Engineer: How does a nanobody grip a site where greasy and aromatic side chains lie among polar, partly acidic loops? Burying the former is favorable, but polar groups stripped of water need new partners. The target is a DUF2171 domain-containing protein from Parahaliea.

Target sequence: MSKLEVSLDHARLVIGLQGQQLGLARTAELDPDTGVVVQLNLETRWQRIAIPWRRVTFLPERDVFQLTRSGGNGRPYSP

Starting nanobody: EVQLVESGGGLVQPGGSLRLSCAASGSISGIILMAWYRQAPGKGRELVAGITRDGTLLYADSVKGRFTISRDNAKNTLYLQMNSLRPEDTAVYYCAFNLELRRTGEVYRYWGQGTLVTVSS

In silico complex, binder last:
Amino acid sequence: MSKLEVSLDHARLVIGLQGQQLGLARTAELDPDTGVVVQLNLETRWQRIAIPWRRVTFLPERDVFQLTRSGGNGRPYSP
Amino acid sequence: EVQLVESGGGLVQPGGSLRLSCAASGSISGIILMAWYRQAPGKGRELVAGITRDGTLLYADSVKGRFTISRDNAKNTLYLQMNSLRPEDTAVYYCAFNLELRRTGEVYRYWGQGTLVTVSS
């Protein structure tokens, strides 16, 4: 199966490495064959951007996602 | 922590029916997907059916029209109704619950122990 879009329980802010506000995340994609979340969907004013799940972390004290420092040359994922 | 317990497996003749249940205990807030997977001997684990947080249903092509997934949120229980069973449906069936976030900021997936379904031929 291809990736499956799922809703988060509420929209969360996505911030960059320096804390800059990048947009909101309302949905993510998971691989239904494995059940693994593979990307977060960032909504900006102009477009929706797929962010690989390995490139984000969750900051529970602020209830936000933050892009990680390393982009990594890890395993490829399905667009 | 979440514990998942499957039940309802057994031996059935081709064309028969079974209903699988998956009872969840513990804190289950933040579920984004509840699903059934199966693994036949010598094969990889494959998705059978799932329900997203939004209520979107998905089925493997091989089970469409024969299997129905459902949930009872009050009992935290996931069901799989399997009709018109075939020998190729023989597998260990597992339920899985994906939680969006934990307090540590990671998405976690919980698996049950599995329940065997054998369709005799």

Analyst: Every structure and outcome here reflects a computer prediction, not a laboratory measurement. Numbering is sequential along each chain, with no antibody scheme. Each step tests binder swaps against the incumbent, the best design so far.

Engineer: The starting design has no reliable pose, so its contacts are unknown. What does Y59M in CDR2 do?

Analyst: It is predicted to be neutral and is not kept. The placement stays uncertain.

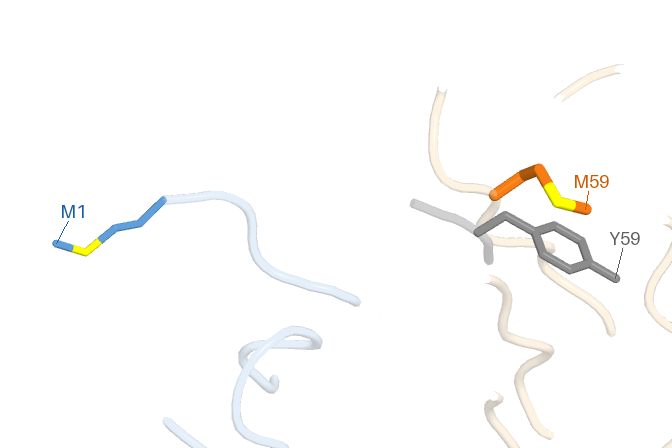
Y59M near target M1, with the old side chain gray, the new one orange and the target blue. The close-ups each come from a single predicted structure, whose polar contacts are dashed; a bond that most other predictions lack is treated as absent in the text.

Engineer: And R109Q, removing a charge in CDR3?

Analyst: It comes out about level, still without a dependable pose. The incumbent stays.

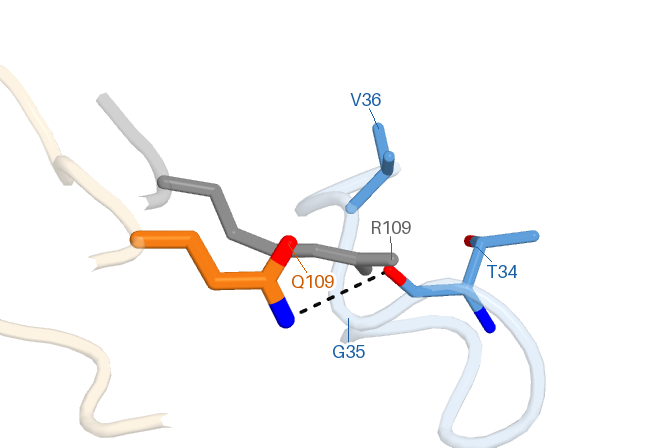
R109Q near target T34, G35 and V36.

Engineer: What about R109T at the same position?

Analyst: Threonine comes out behind in the prediction. Neither design docks convincingly, so contacts cannot say why.

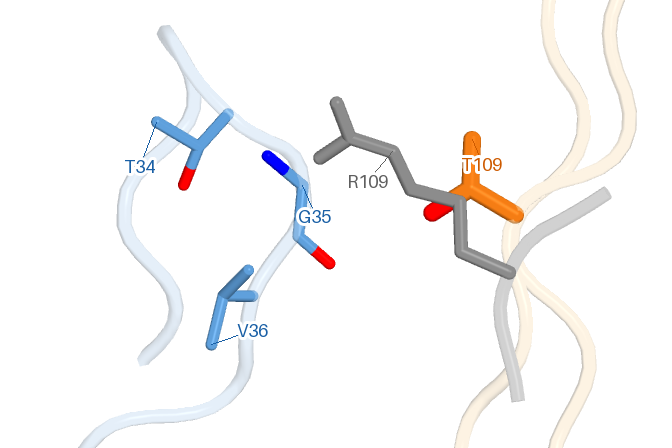
R109T near target T34, G35 and V36.

Engineer: Next is I32P+E106G, in CDR1 and CDR3.

Analyst: The pair comes out far ahead in the prediction and becomes the incumbent. A defined pose appears, with binder P32 against target V6, S7 and L8, and binder G106 grazing target R75. Proline may hold CDR1 in a fitting shape, though this step cannot divide the credit.

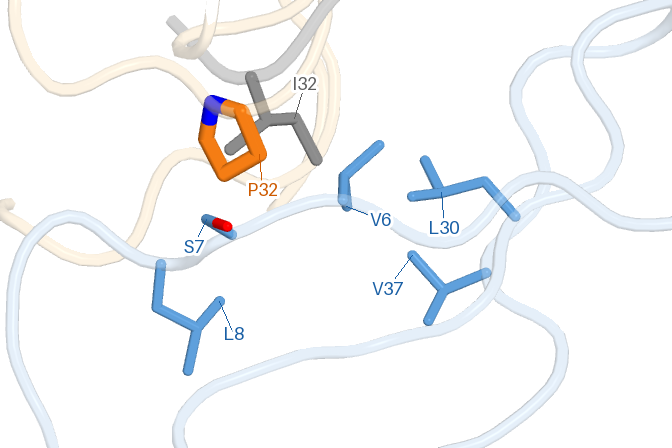
I32P near target V6, S7 and L8.

Engineer: In CDR3, N98 rests on target G35, and V107 brushes target R75. How does N98Y+V107D fare?

Analyst: It is computed to be strongly unfavorable. Tyrosine reaches target L30 as well as G35, while aspartate finds no lasting partner. The pose shifts, separating binder L33 from target P32, and binder Y37 from target T34 and G35. Added bulk or charge could be responsible.

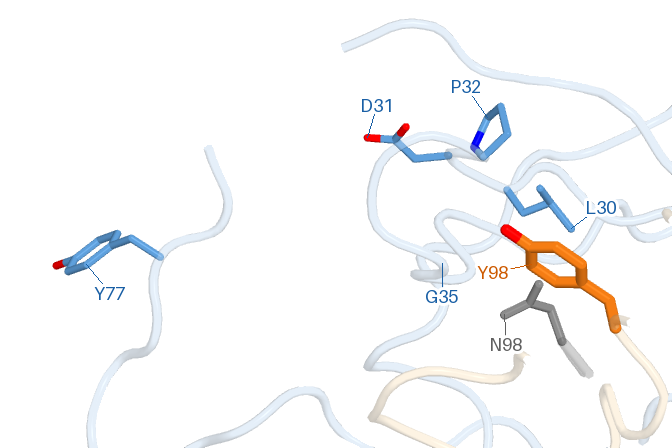
N98Y near target L30, P32 and G35.

Engineer: Consider G30Y+E100S. G30 in CDR1 skims target D9, and E100 in CDR3 has no stable contact.

Analyst: That is expected to hurt badly, and the pose becomes uncertain. Little direct contact is at stake, so altered loop shape may be the cause.

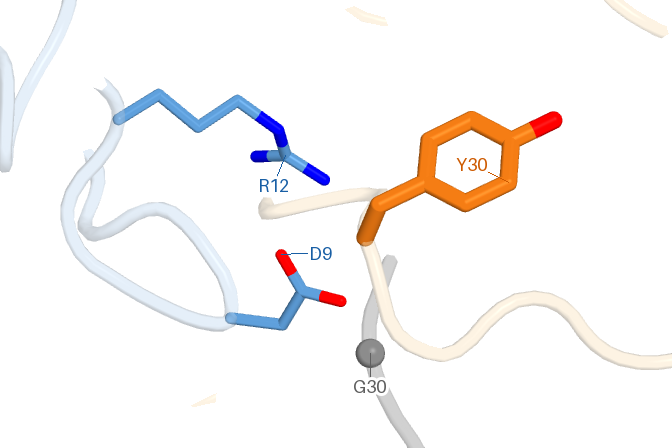
G30Y laid onto the earlier pose, near target D9 and R12.

Engineer: What about P32R+L99N? The binder's proline meets target V6, S7 and L8, while L99 in CDR3 meets target L8, V37 and W53.

Analyst: It is far inferior by the score, with no trustworthy placement. Polar replacements probably suit this greasy surface poorly.

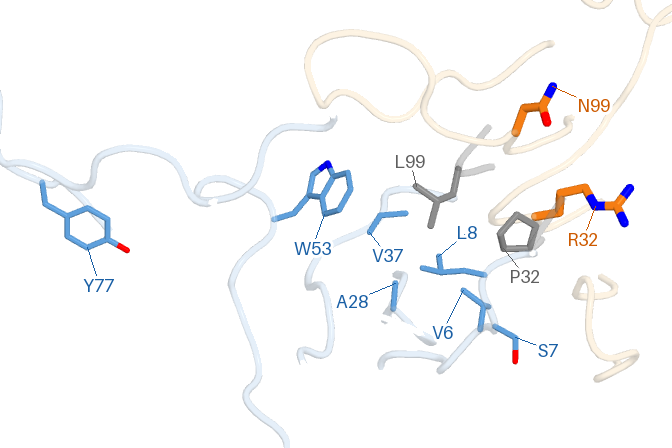
P32R+L99N near target V6, L8, V37 and W53.

Engineer: Y108 in CDR3 lies against target W53, F58 and Y77, hydrogen-bonding to the F58 backbone and, through its own backbone, to Y77. What does Y108E do?

Analyst: It is predicted to be severely deleterious. Glutamate holds no contact, and the binder docks differently. A charged carboxylate presumably cannot replace a ring among aromatic neighbors.

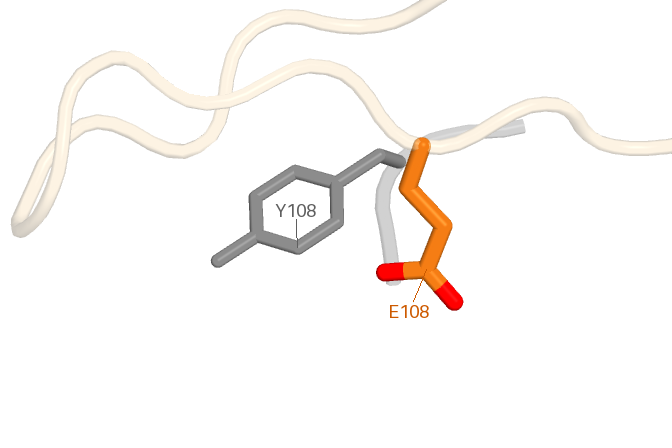
Y108E with the old binder laid onto the new pose and no target residue close enough to draw.

Engineer: Binder R109 now contacts target G35 and Y77 and hydrogen-bonds to the backbone of target T34 and G35. How does R109Q fare here?

Analyst: It comes out ahead in the prediction and joins the incumbent. Glutamine keeps only the bond to target T34, while packing fades between binder P32 and target L8, and between binder L58 and target P32. These losses do not explain the gain, but the swap's earlier neutrality shows that context matters.

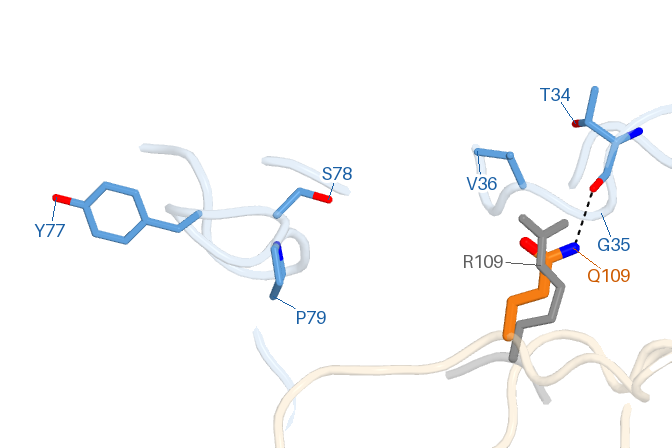
R109Q near target T34, G35 and Y77.

Engineer: T52 in CDR2 only grazes target L4 and V6. And T52P?

Analyst: It falls far behind in the prediction and loses a defined pose. Proline restricts the backbone and removes its amide hydrogen, which may distort CDR2.

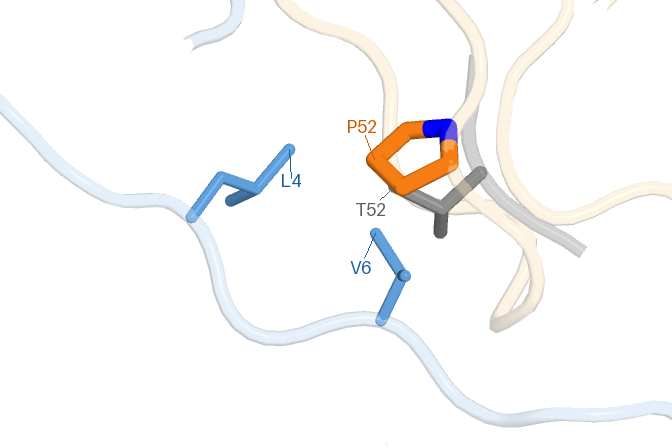
T52P laid onto the earlier pose, near target L4 and V6.

Engineer: Take P32R+L99G. Binder P32 now rests on target V6, and binder L99 on target V37 and W53.

Analyst: This is computed to be highly unfavorable, and no clear docking emerges. Losing proline's rigidity, leucine's nonpolar bulk or both could account for it.

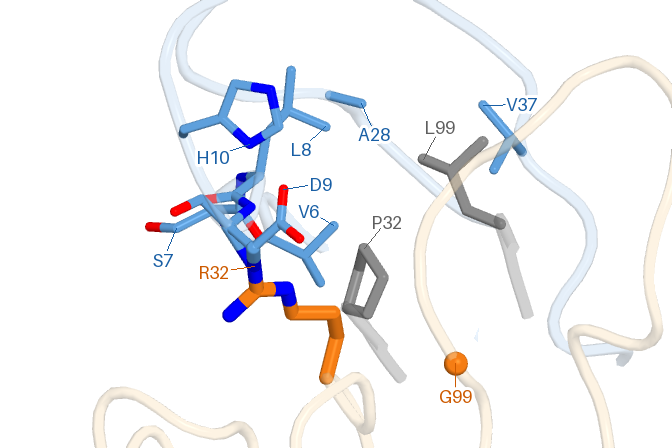
P32R+L99G near target V6, L8 and V37.

Engineer: What about P32I alone, restoring the original residue beside target V6?

Analyst: It is expected to hurt greatly. Isoleucine still touches V6, but the pose shifts. Binder L47, T52 and R53 gain target M1, L4 and S7, respectively, while binder Y37, N98 and L99 lose packing against target T34, G35 and V37. This isolates the proline's value, which probably lies in backbone shape more than greasiness.

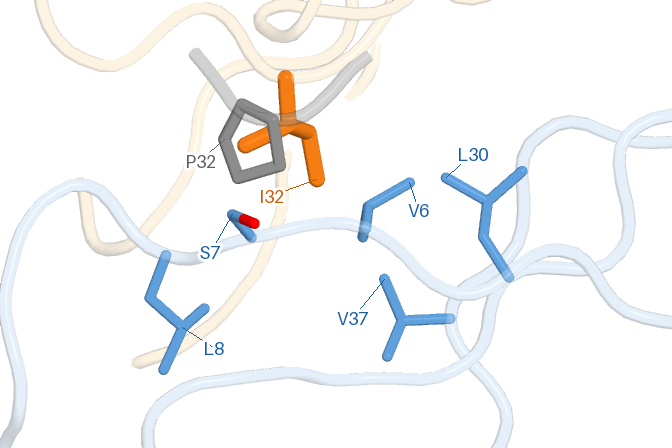
P32I near target V6, S7 and L8.

Engineer: And P32I+L101S? Besides the proline's contact with target V6, this involves L101 in CDR3, nestled against target R12, F58 and F65.

Analyst: The pair is far inferior by the score. Isoleucine meets target L8, and serine merely brushes R12. In the shifted pose, binder R53 gains a salt bridge to target D9, but binder Y37 and N98 lose their hold on target G35. Serine likely leaves the aromatic patch uncovered, although P32I is damaging by itself.

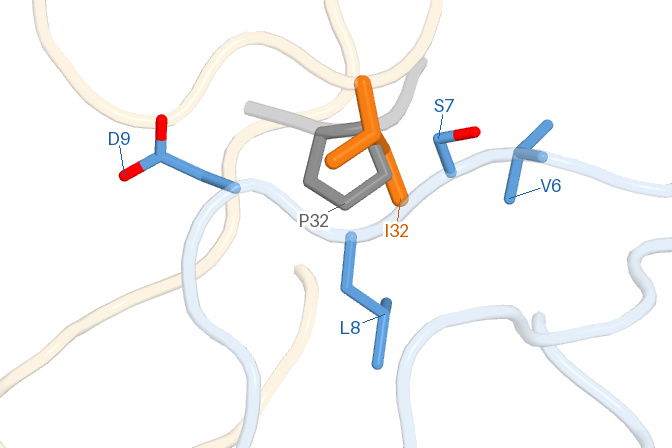
P32I near target V6, L8 and D9.

Engineer: Next, Y108R+Q109R. Binder Y108 now contacts target W53 and F58 and hydrogen-bonds to target N73, while binder Q109 bonds to the target's T34 backbone.

Analyst: The predicted effect is strongly deleterious. In a different pose, binder R108 has no steady partner, while R109 touches target T34 and bonds to the backbone of target P32 and D33. As with glutamate, the missing ring is a plausible cause, though an earlier gain is also undone.

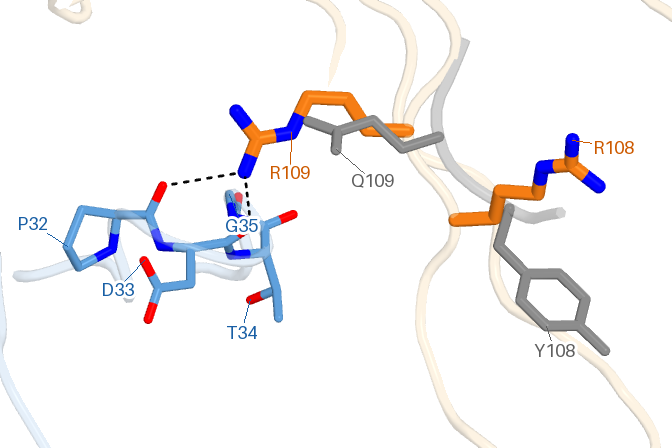
Y108R+Q109R with the old binder laid onto the new pose, near target P32 through G35.

Engineer: Binder N98 sits on target G35, and T104 in CDR3 on target P60. What of N98Q+T104L?

Analyst: It comes out far behind in the prediction. Glutamine retains G35, leucine only skims target F58 and P60, and binder Q109 loses its bond to target T34. Larger side chains may fit poorly at either position.

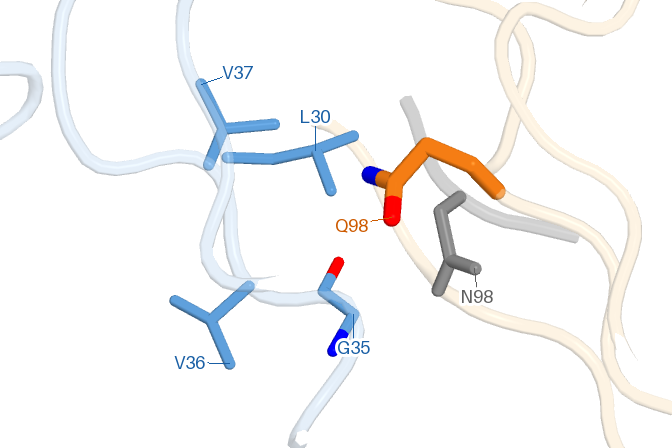
N98Q near target L30, G35 and V37.

Engineer: How about G105H+Y108E? G105 in CDR3 has no persistent contact, and Y108 meets target W53, F58 and N73.

Analyst: That is expected to hurt severely, leaving the pose unresolved. Losing tyrosine could suffice, so histidine's role is unclear.

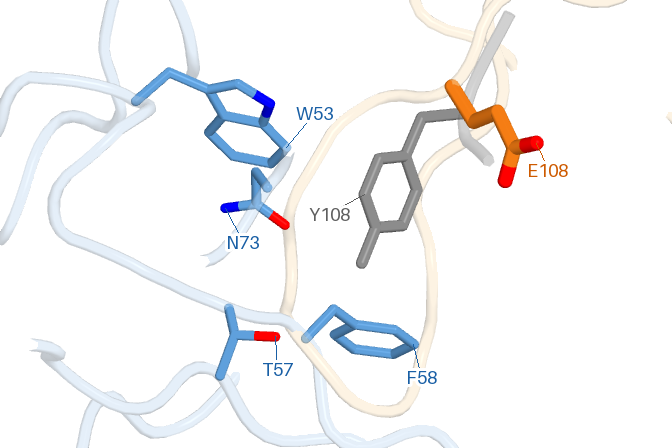
Y108E laid onto the earlier pose, near target W53, F58 and N73.

Engineer: And T104P+G106D? Binder T104 leans on target P60, while G106 now lacks a regular partner.

Analyst: It is predicted to be neutral, so the incumbent stands. Proline grazes target P60, aspartate grazes target N73, and binder L58 gains packing against target P32. This stretch seems to tolerate some changes.

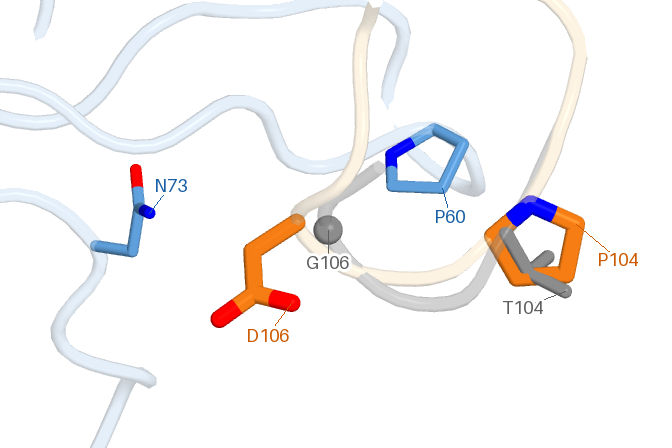
T104P+G106D near target P60 and N73.

Engineer: L58 in CDR2 lightly touches target L4 and P32. What does L58H do?

Analyst: It is computed to be very unfavorable, with no dependable pose. Such light contacts explain little, though histidine may be too polar for these neighbors.

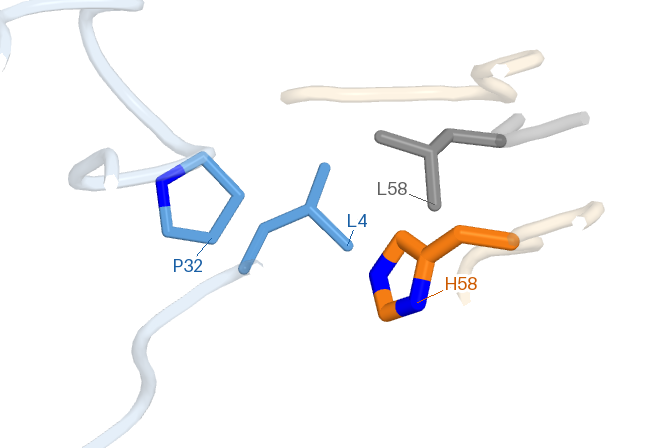
L58H near target L4 and P32.

Engineer: Which design is best overall?

Analyst: The one carrying I32P+E106G+R109Q, which is far superior to the start by the score and has a confidently predicted interface.

Final sequence: EVQLVESGGGLVQPGGSLRLSCAASGSISGIPLMAWYRQAPGKGRELVAGITRDGTLLYADSVKGRFTISRDNAKNTLYLQMNSLRPEDTAVYYCAFNLELRRTGGVYQYWGQGTLVTVSS

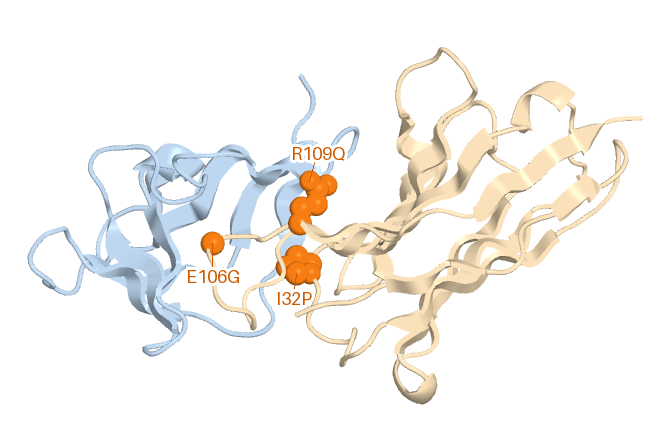
The final complex, with the target pale blue, the binder pale orange and the changed side chains as orange spheres.

Engineer: What does this target want from a binder?

Analyst: The predictions favor proline at binder position 32 against target V6, and aromatic tyrosine at 108 against target W53 and F58. They prefer glutamine to arginine at 109, bonding to the target's T34 backbone. Single swaps support all three.

Paired swaps suggest, less firmly, keeping nonpolar binder L99 on target V37 and W53, binder L101 on target F58 and F65, and compact binder N98 on target G35. In the modelled interface, framework Y37 also hydrogen-bonds to the backbone of target P32 and G35, and binder D54 to target S7, though neither is varied.

The predictions disfavor charge at binder position 108, proline at 52 and histidine at 58, so even lightly touching residues deserve care. They favor preserving the nonpolar packing and backbone hydrogen bonds over gaining contacts in a shifted pose.